The target is an HPt (histidine phosphotransfer) domain-containing protein from Oxalobacteraceae. The binding site is largely helical and combines a hydrophobic strip with charged side chains along its edges. The binder is a 92-residue minibinder with three helices. All structures and outcomes are computed, with each effect inferred by comparing predicted interfaces, and none is measured.

Target sequence: MATLIDPDFRARLRALNDKYAAGVPALMQTIAQAQARCDGEGPRLEPLTELHRALHAVAGSAATFGFAALGQECRRIEQLVRVLLNEPGPVLTEWPVLSAQVGALLRWAERDAAATHFTA

Starting binder sequence: SDDAEEEFFRELFEEAFEKGKELIRALRNAPGSTDPEEKEEARRLLRRFRRYKAFFVRFMKSREADAESRAIDELVEEYFEAIIEALEKLAQ

Initially, the binder's third helix provides most of the interface, running from target Leu27 past Phe65 and Leu16 to Phe9. Each variant is made from, and compared with, the best design so far, called the baseline.

## Variant 1: F56L and E68D

Against the baseline, F56L with E68D likely loses on binding. Binder position 56, in helix 2, makes no consistent target contact as either residue. In helix 3, the shorter Asp68 keeps the contact with target Leu27 and adds a hydrogen bond to Thr30. Elsewhere, binder Arg10 and Arg28 approach target Arg75 and Arg10, respectively. Repulsion may contribute, but the loss cannot be assigned to either mutation.

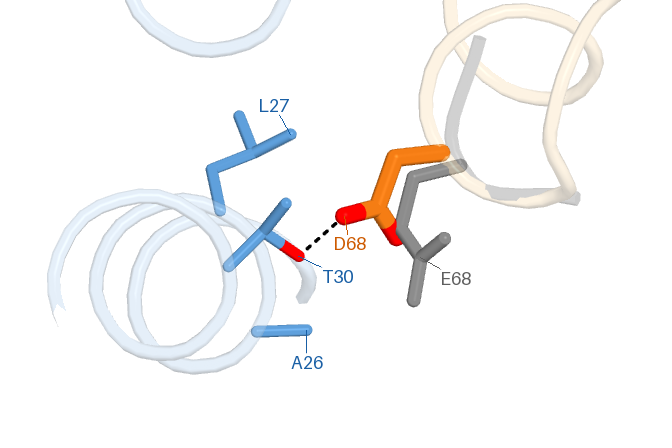
E68D beside target Ala26, Leu27 and Thr30, with the old side chain gray, the new one orange and target residues blue. These views use one predicted model apiece and draw its polar contacts as dashes; the discussion ignores those that don't recur across predictions.

## Variant 2: L75Q

L75Q appears in the model to impair binding severely. Binder Leu75, in helix 3, nestles against target Lys19, Tyr20 and Phe65, whereas the glutamine variant cannot be placed reliably on the target. A polar amide probably suits these aromatic rings and the lysine's hydrocarbon stem poorly.

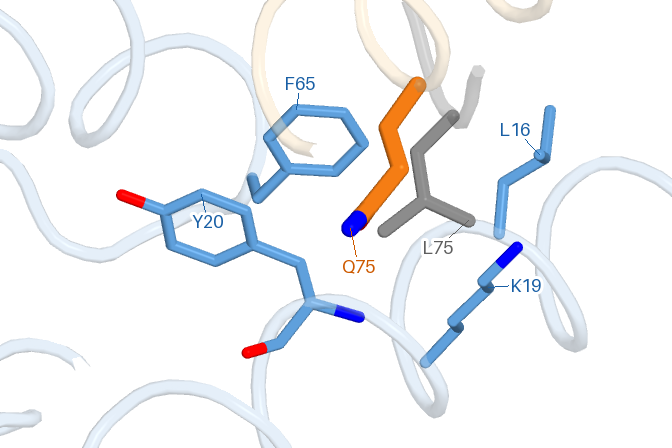
L75Q with target Leu16, Lys19, Tyr20 and Phe65.

## Variant 3: L27A and A86I

L27A with A86I is a large predicted loss for binding, and no dependable complex emerges. Binder Leu27, in helix 1, has no regular target contact, while Ala86, in helix 3, lies against target Phe9. Isoleucine might crowd that ring, or trimming Leu27 might loosen the binder's fold; the two effects are not separated.

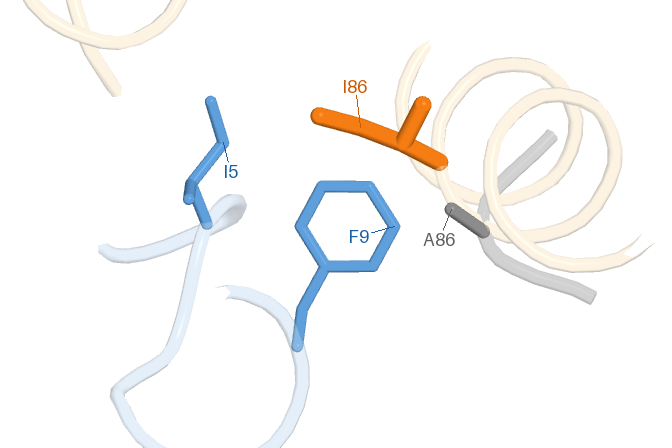
A86I with target Ile5 and Phe9.

## Variant 4: L75A

The L75A variant shows much poorer predicted binding, with an uncertain placement. Alanine is nonpolar but probably too short to replace binder Leu75 against target Lys19, Tyr20 and Phe65. Together with L75Q, this suggests that the position needs both bulk and hydrophobicity.

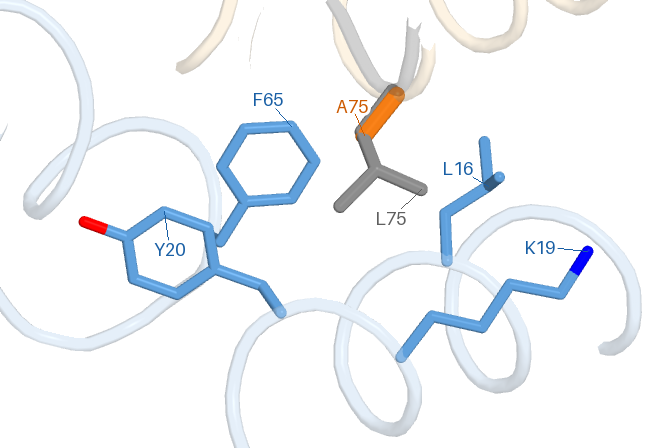
L75A laid onto the baseline pose, with target Leu16, Lys19, Tyr20 and Phe65.

## Variant 5: E78P

Taken alone, the E78P variant is expected to bind far less tightly than the baseline. Binder Glu78 rests against target Leu16, and the model finds no convincing arrangement with proline. Proline removes the long side chain and lacks a backbone amide hydrogen, so it may also distort helix 3.

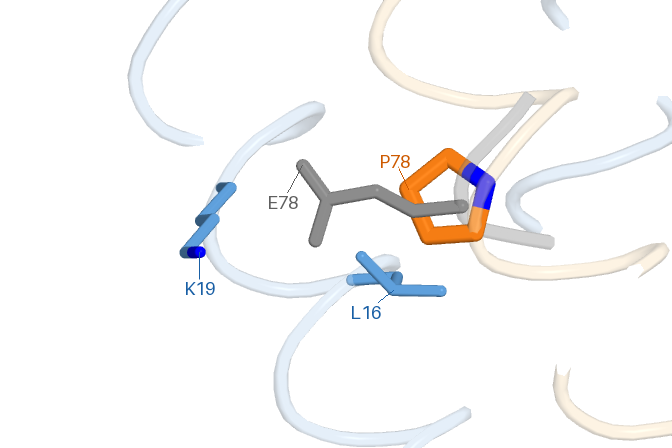
E78P laid onto the baseline pose, with target Leu16 and Lys19.

## Variant 6: E78P and I83Y

By the model's reckoning, the variant combining E78P and I83Y is a much weaker binder, again without a reliable pose. Binder Glu78 and Ile83 ordinarily contact target Leu16 and Phe9, respectively. Since E78P alone causes a large loss, the result shows only that the larger tyrosine does not rescue it.

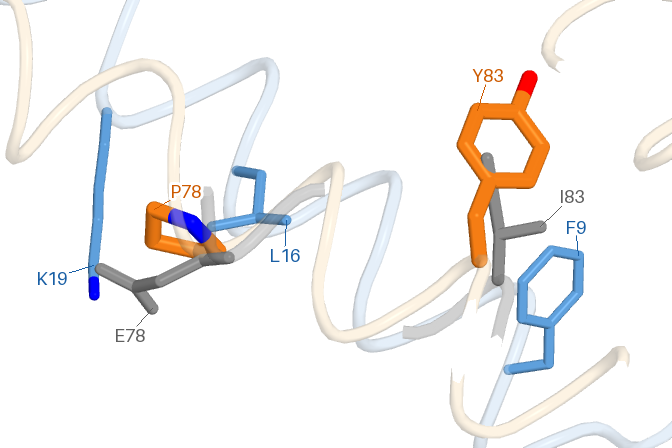
E78P and I83Y laid onto the baseline pose, with target Phe9, Leu16 and Lys19.

## Variant 7: A82H

Against the baseline, A82H likely loses heavily on binding. Binder Ala82, in helix 3, fits against target Phe9 and Arg12; with histidine, the binding mode becomes uncertain. The imidazole ring may be too large or too polar for this space.

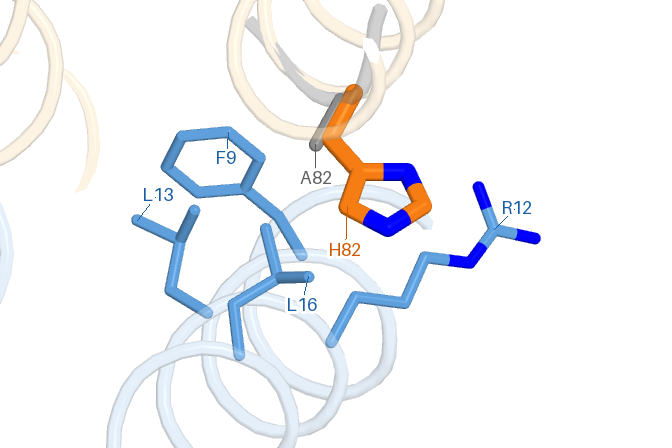
A82H with target Phe9, Arg12, Leu13 and Leu16.

## Variant 8: A82D

A82D appears to impair modelled binding greatly and leaves no trustworthy pose. Although target Arg12 offers a nearby positive charge, binder position 82 also faces Phe9. Burying a carboxylate beside that ring plausibly costs more than a salt bridge could repay.

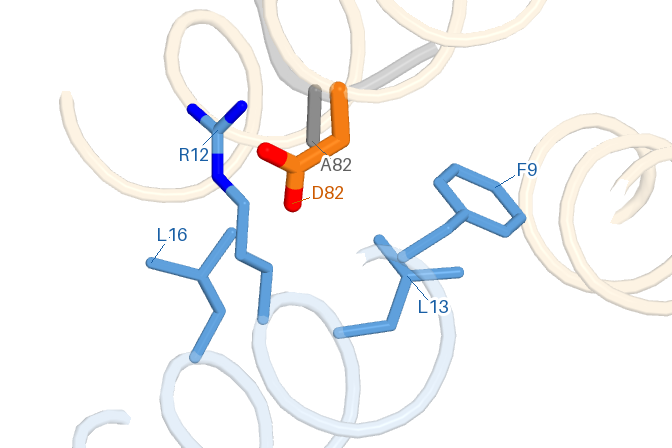
A82D laid onto the baseline pose, with target Phe9, Arg12, Leu13 and Leu16.

## Variant 9: Y79L

Y79L is a large predicted gain for binding. Binder Tyr79, in helix 3, touches target Leu13 and Leu16; leucine keeps Leu16 and exchanges Leu13 for Phe65. Binder Glu78 also gains a salt bridge to target Lys19, although binder Arg28 nears the like-charged target Arg10. The smaller, wholly nonpolar side chain may let the helix seat better in the hydrophobic strip. Y79L joins the baseline.

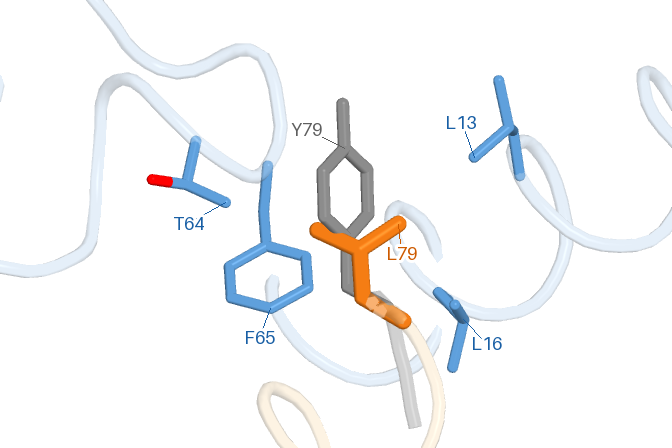
Y79L with target Leu13, Leu16, Thr64 and Phe65.

## Variant 10: S69A

The S69A variant shows essentially unchanged predicted binding. Neither serine nor alanine at this helix 3 position consistently reaches the target, so the hydroxyl seems dispensable. Binder Arg25 picks up a contact with target Ile5, and binder Arg28 no longer sits near target Arg10, without evident benefit. The baseline keeps Ser69.

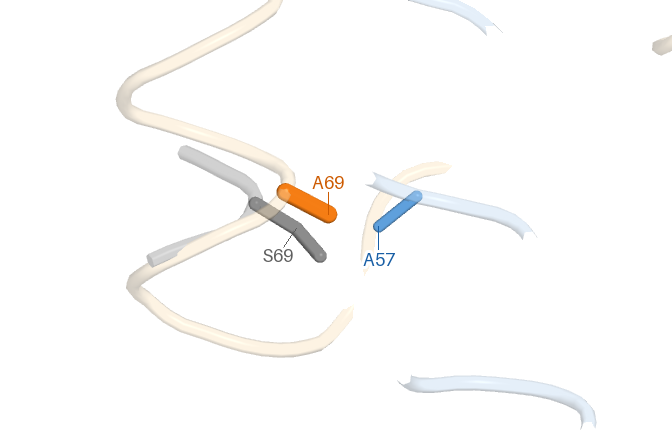
S69A with target Ala57.

## Variant 11: D3E

Taken alone, the D3E variant may well bind about as tightly as the baseline, according to the model. Binder Asp3, early in helix 1, only grazes target His52. The longer glutamate hydrogen-bonds to it and pairs with target Arg82, but also approaches the negatively charged target Glu78. Elsewhere, binder Glu68 and Lys89 gain polar contacts with target Thr30 and Asp8, respectively. Repulsion and competition from water may offset these additions, and D3E is not retained.

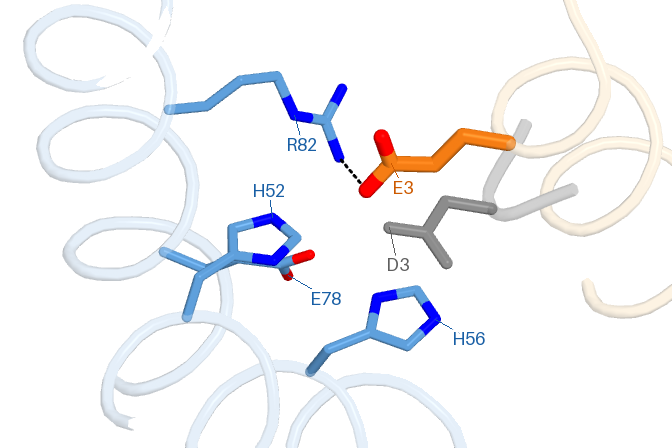
D3E with target His52, His56, Glu78 and Arg82.

## Variant 12: E7A

By the model's reckoning, the E7A variant is about as good a binder as the baseline. Binder Glu7, in helix 1, touches target His56 and forms a salt bridge with Arg75, while alanine merely brushes Arg75. This ion pair therefore seems to contribute little. The baseline keeps Glu7.

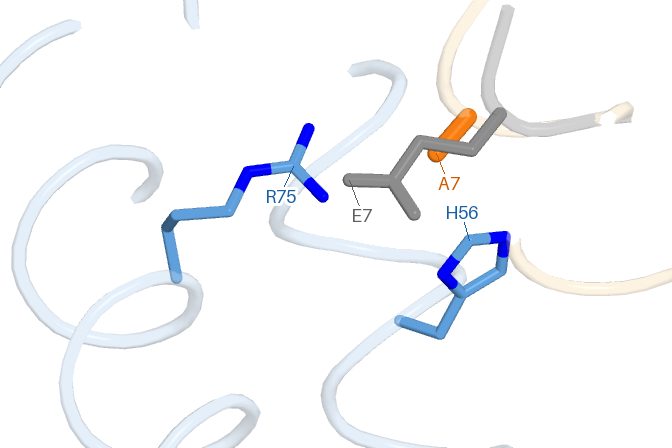
E7A with target His56 and Arg75.

## Variant 13: R25E and K89F

Against the baseline, R25E with K89F likely wins on binding. Neither original binder residue holds a persistent target contact in the baseline. In helix 1, Glu25 now forms a salt bridge with target Arg10, and binder Arg28 trades its proximity to that arginine for a salt bridge with target Asp6. Near the end of helix 3, Phe89 lies across target Leu4, Ile5, Asp6 and Pro7, and binder Gln92 gains contact with Leu4. Better charge matching and coverage of the target's N-terminal loop are both plausible causes, but neither mutation is tested alone. Both are carried forward.

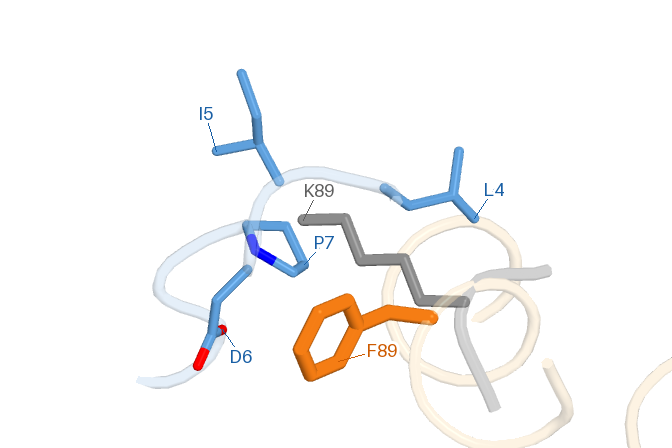
K89F with target Leu4, Ile5, Asp6 and Pro7.

## Variant 14: A82V

A82V appears to leave predicted binding largely unaffected. Like alanine, valine at binder position 82 contacts target Phe9 and Arg12. Binder Glu6 gains a hydrogen bond to target His56, while binder Leu79, Ile83 and Phe89 lose contact with target Phe65, Phe9 and Leu4, respectively. Set beside histidine and aspartate, tested on an earlier baseline, this suggests that the position tolerates small nonpolar residues. Ala82 stays.

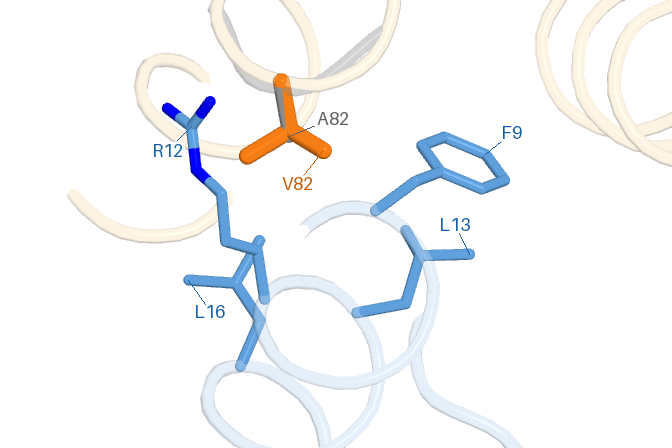
A82V with target Phe9, Arg12, Leu13 and Leu16.

## Variant 15: R28F

R28F is a predicted loss for binding. Binder Arg28, in helix 1, forms a salt bridge with target Asp6, whereas phenylalanine simply leans on Ile5 and Asp6. Binder Ile72 gains contact with target Tyr20, but binder Glu25, Leu79 and Phe89 lose packing against target Arg10, Phe65 and Leu4, respectively. The last two losses also accompany the neutral A82V, so the missing charge partner for Asp6 is the likelier explanation. Arg28 stays.

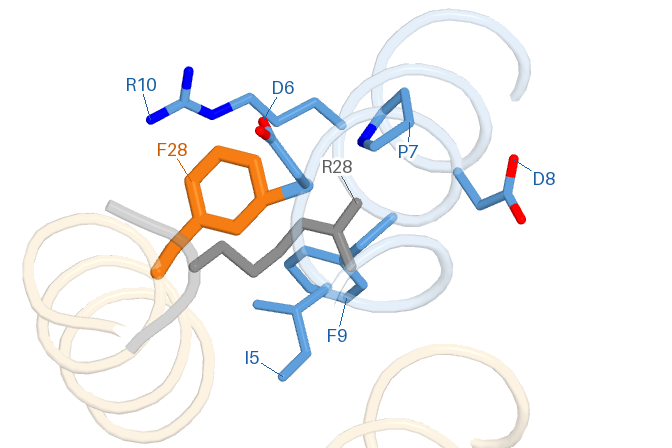
R28F with target Ile5, Asp6, Phe9 and Arg10.

## Variant 16: E78N and Q92N

The variant carrying E78N and Q92N shows far poorer predicted binding, and its position on the target is unresolved. Binder Glu78 normally contacts target Leu16 and pairs with Lys19, while the terminal Gln92 touches target Leu4 and hydrogen-bonds to its backbone. Asparagine shortens both side chains, removes the charge at 78 and is less favorable within a helix. The loss is consistent with E78P, although either mutation could be responsible.

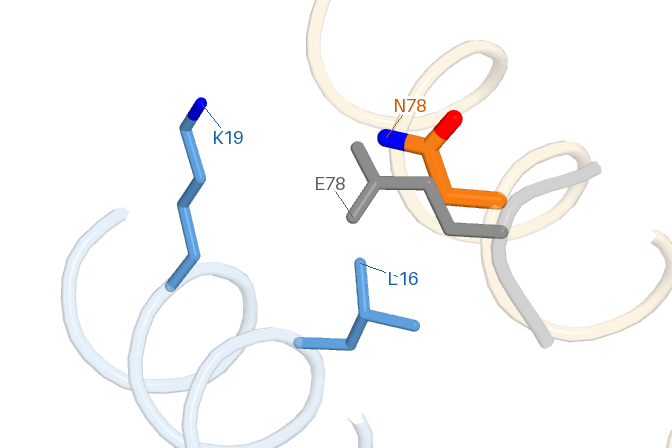
E78N with target Leu16 and Lys19.

## Final design

The best design is variant 13, which carries R25E, Y79L and K89F. It is predicted to bind far better than the starting design, and its interface is modelled with confidence.

Final binder sequence: SDDAEEEFFRELFEEAFEKGKELIEALRNAPGSTDPEEKEEARRLLRRFRRYKAFFVRFMKSREADAESRAIDELVEELFEAIIEALEFLAQ

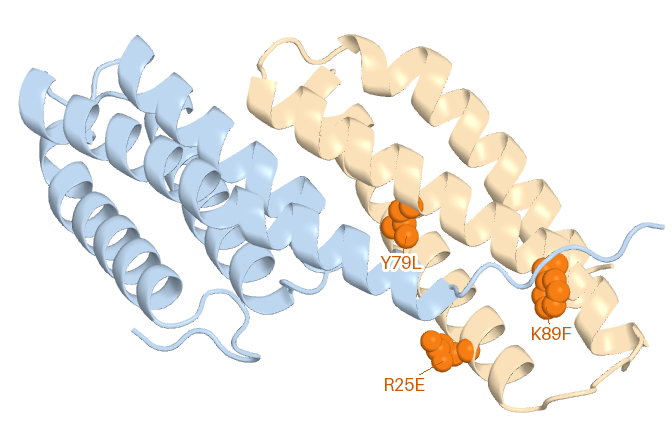
The final complex, with the target pale blue, the binder pale orange and side chains that differ from the start as orange spheres.

## What the target favors

The predictions favor an unbroken third helix laid along the target's hydrophobic strip. Binder position 75 calls for a bulky nonpolar residue against target Tyr20 and Phe65, and position 79 prefers leucine to tyrosine beside target Leu16 and Phe65. Position 82 suits alanine or valine against target Phe9, and glutamate at 78 can reach both target Leu16 and Lys19.

Near the target's N-terminus, the predictions favor binder Glu25 and Phe89 in combination, facing target Arg10 and the adjoining loop, with binder Arg28 paired to target Asp6. Adding or removing ion pairs at binder positions 3 and 7 makes little difference. The substitutions to avoid are polar or very small residues at 75, proline at 78, histidine or aspartate at 82, and phenylalanine in place of Arg28.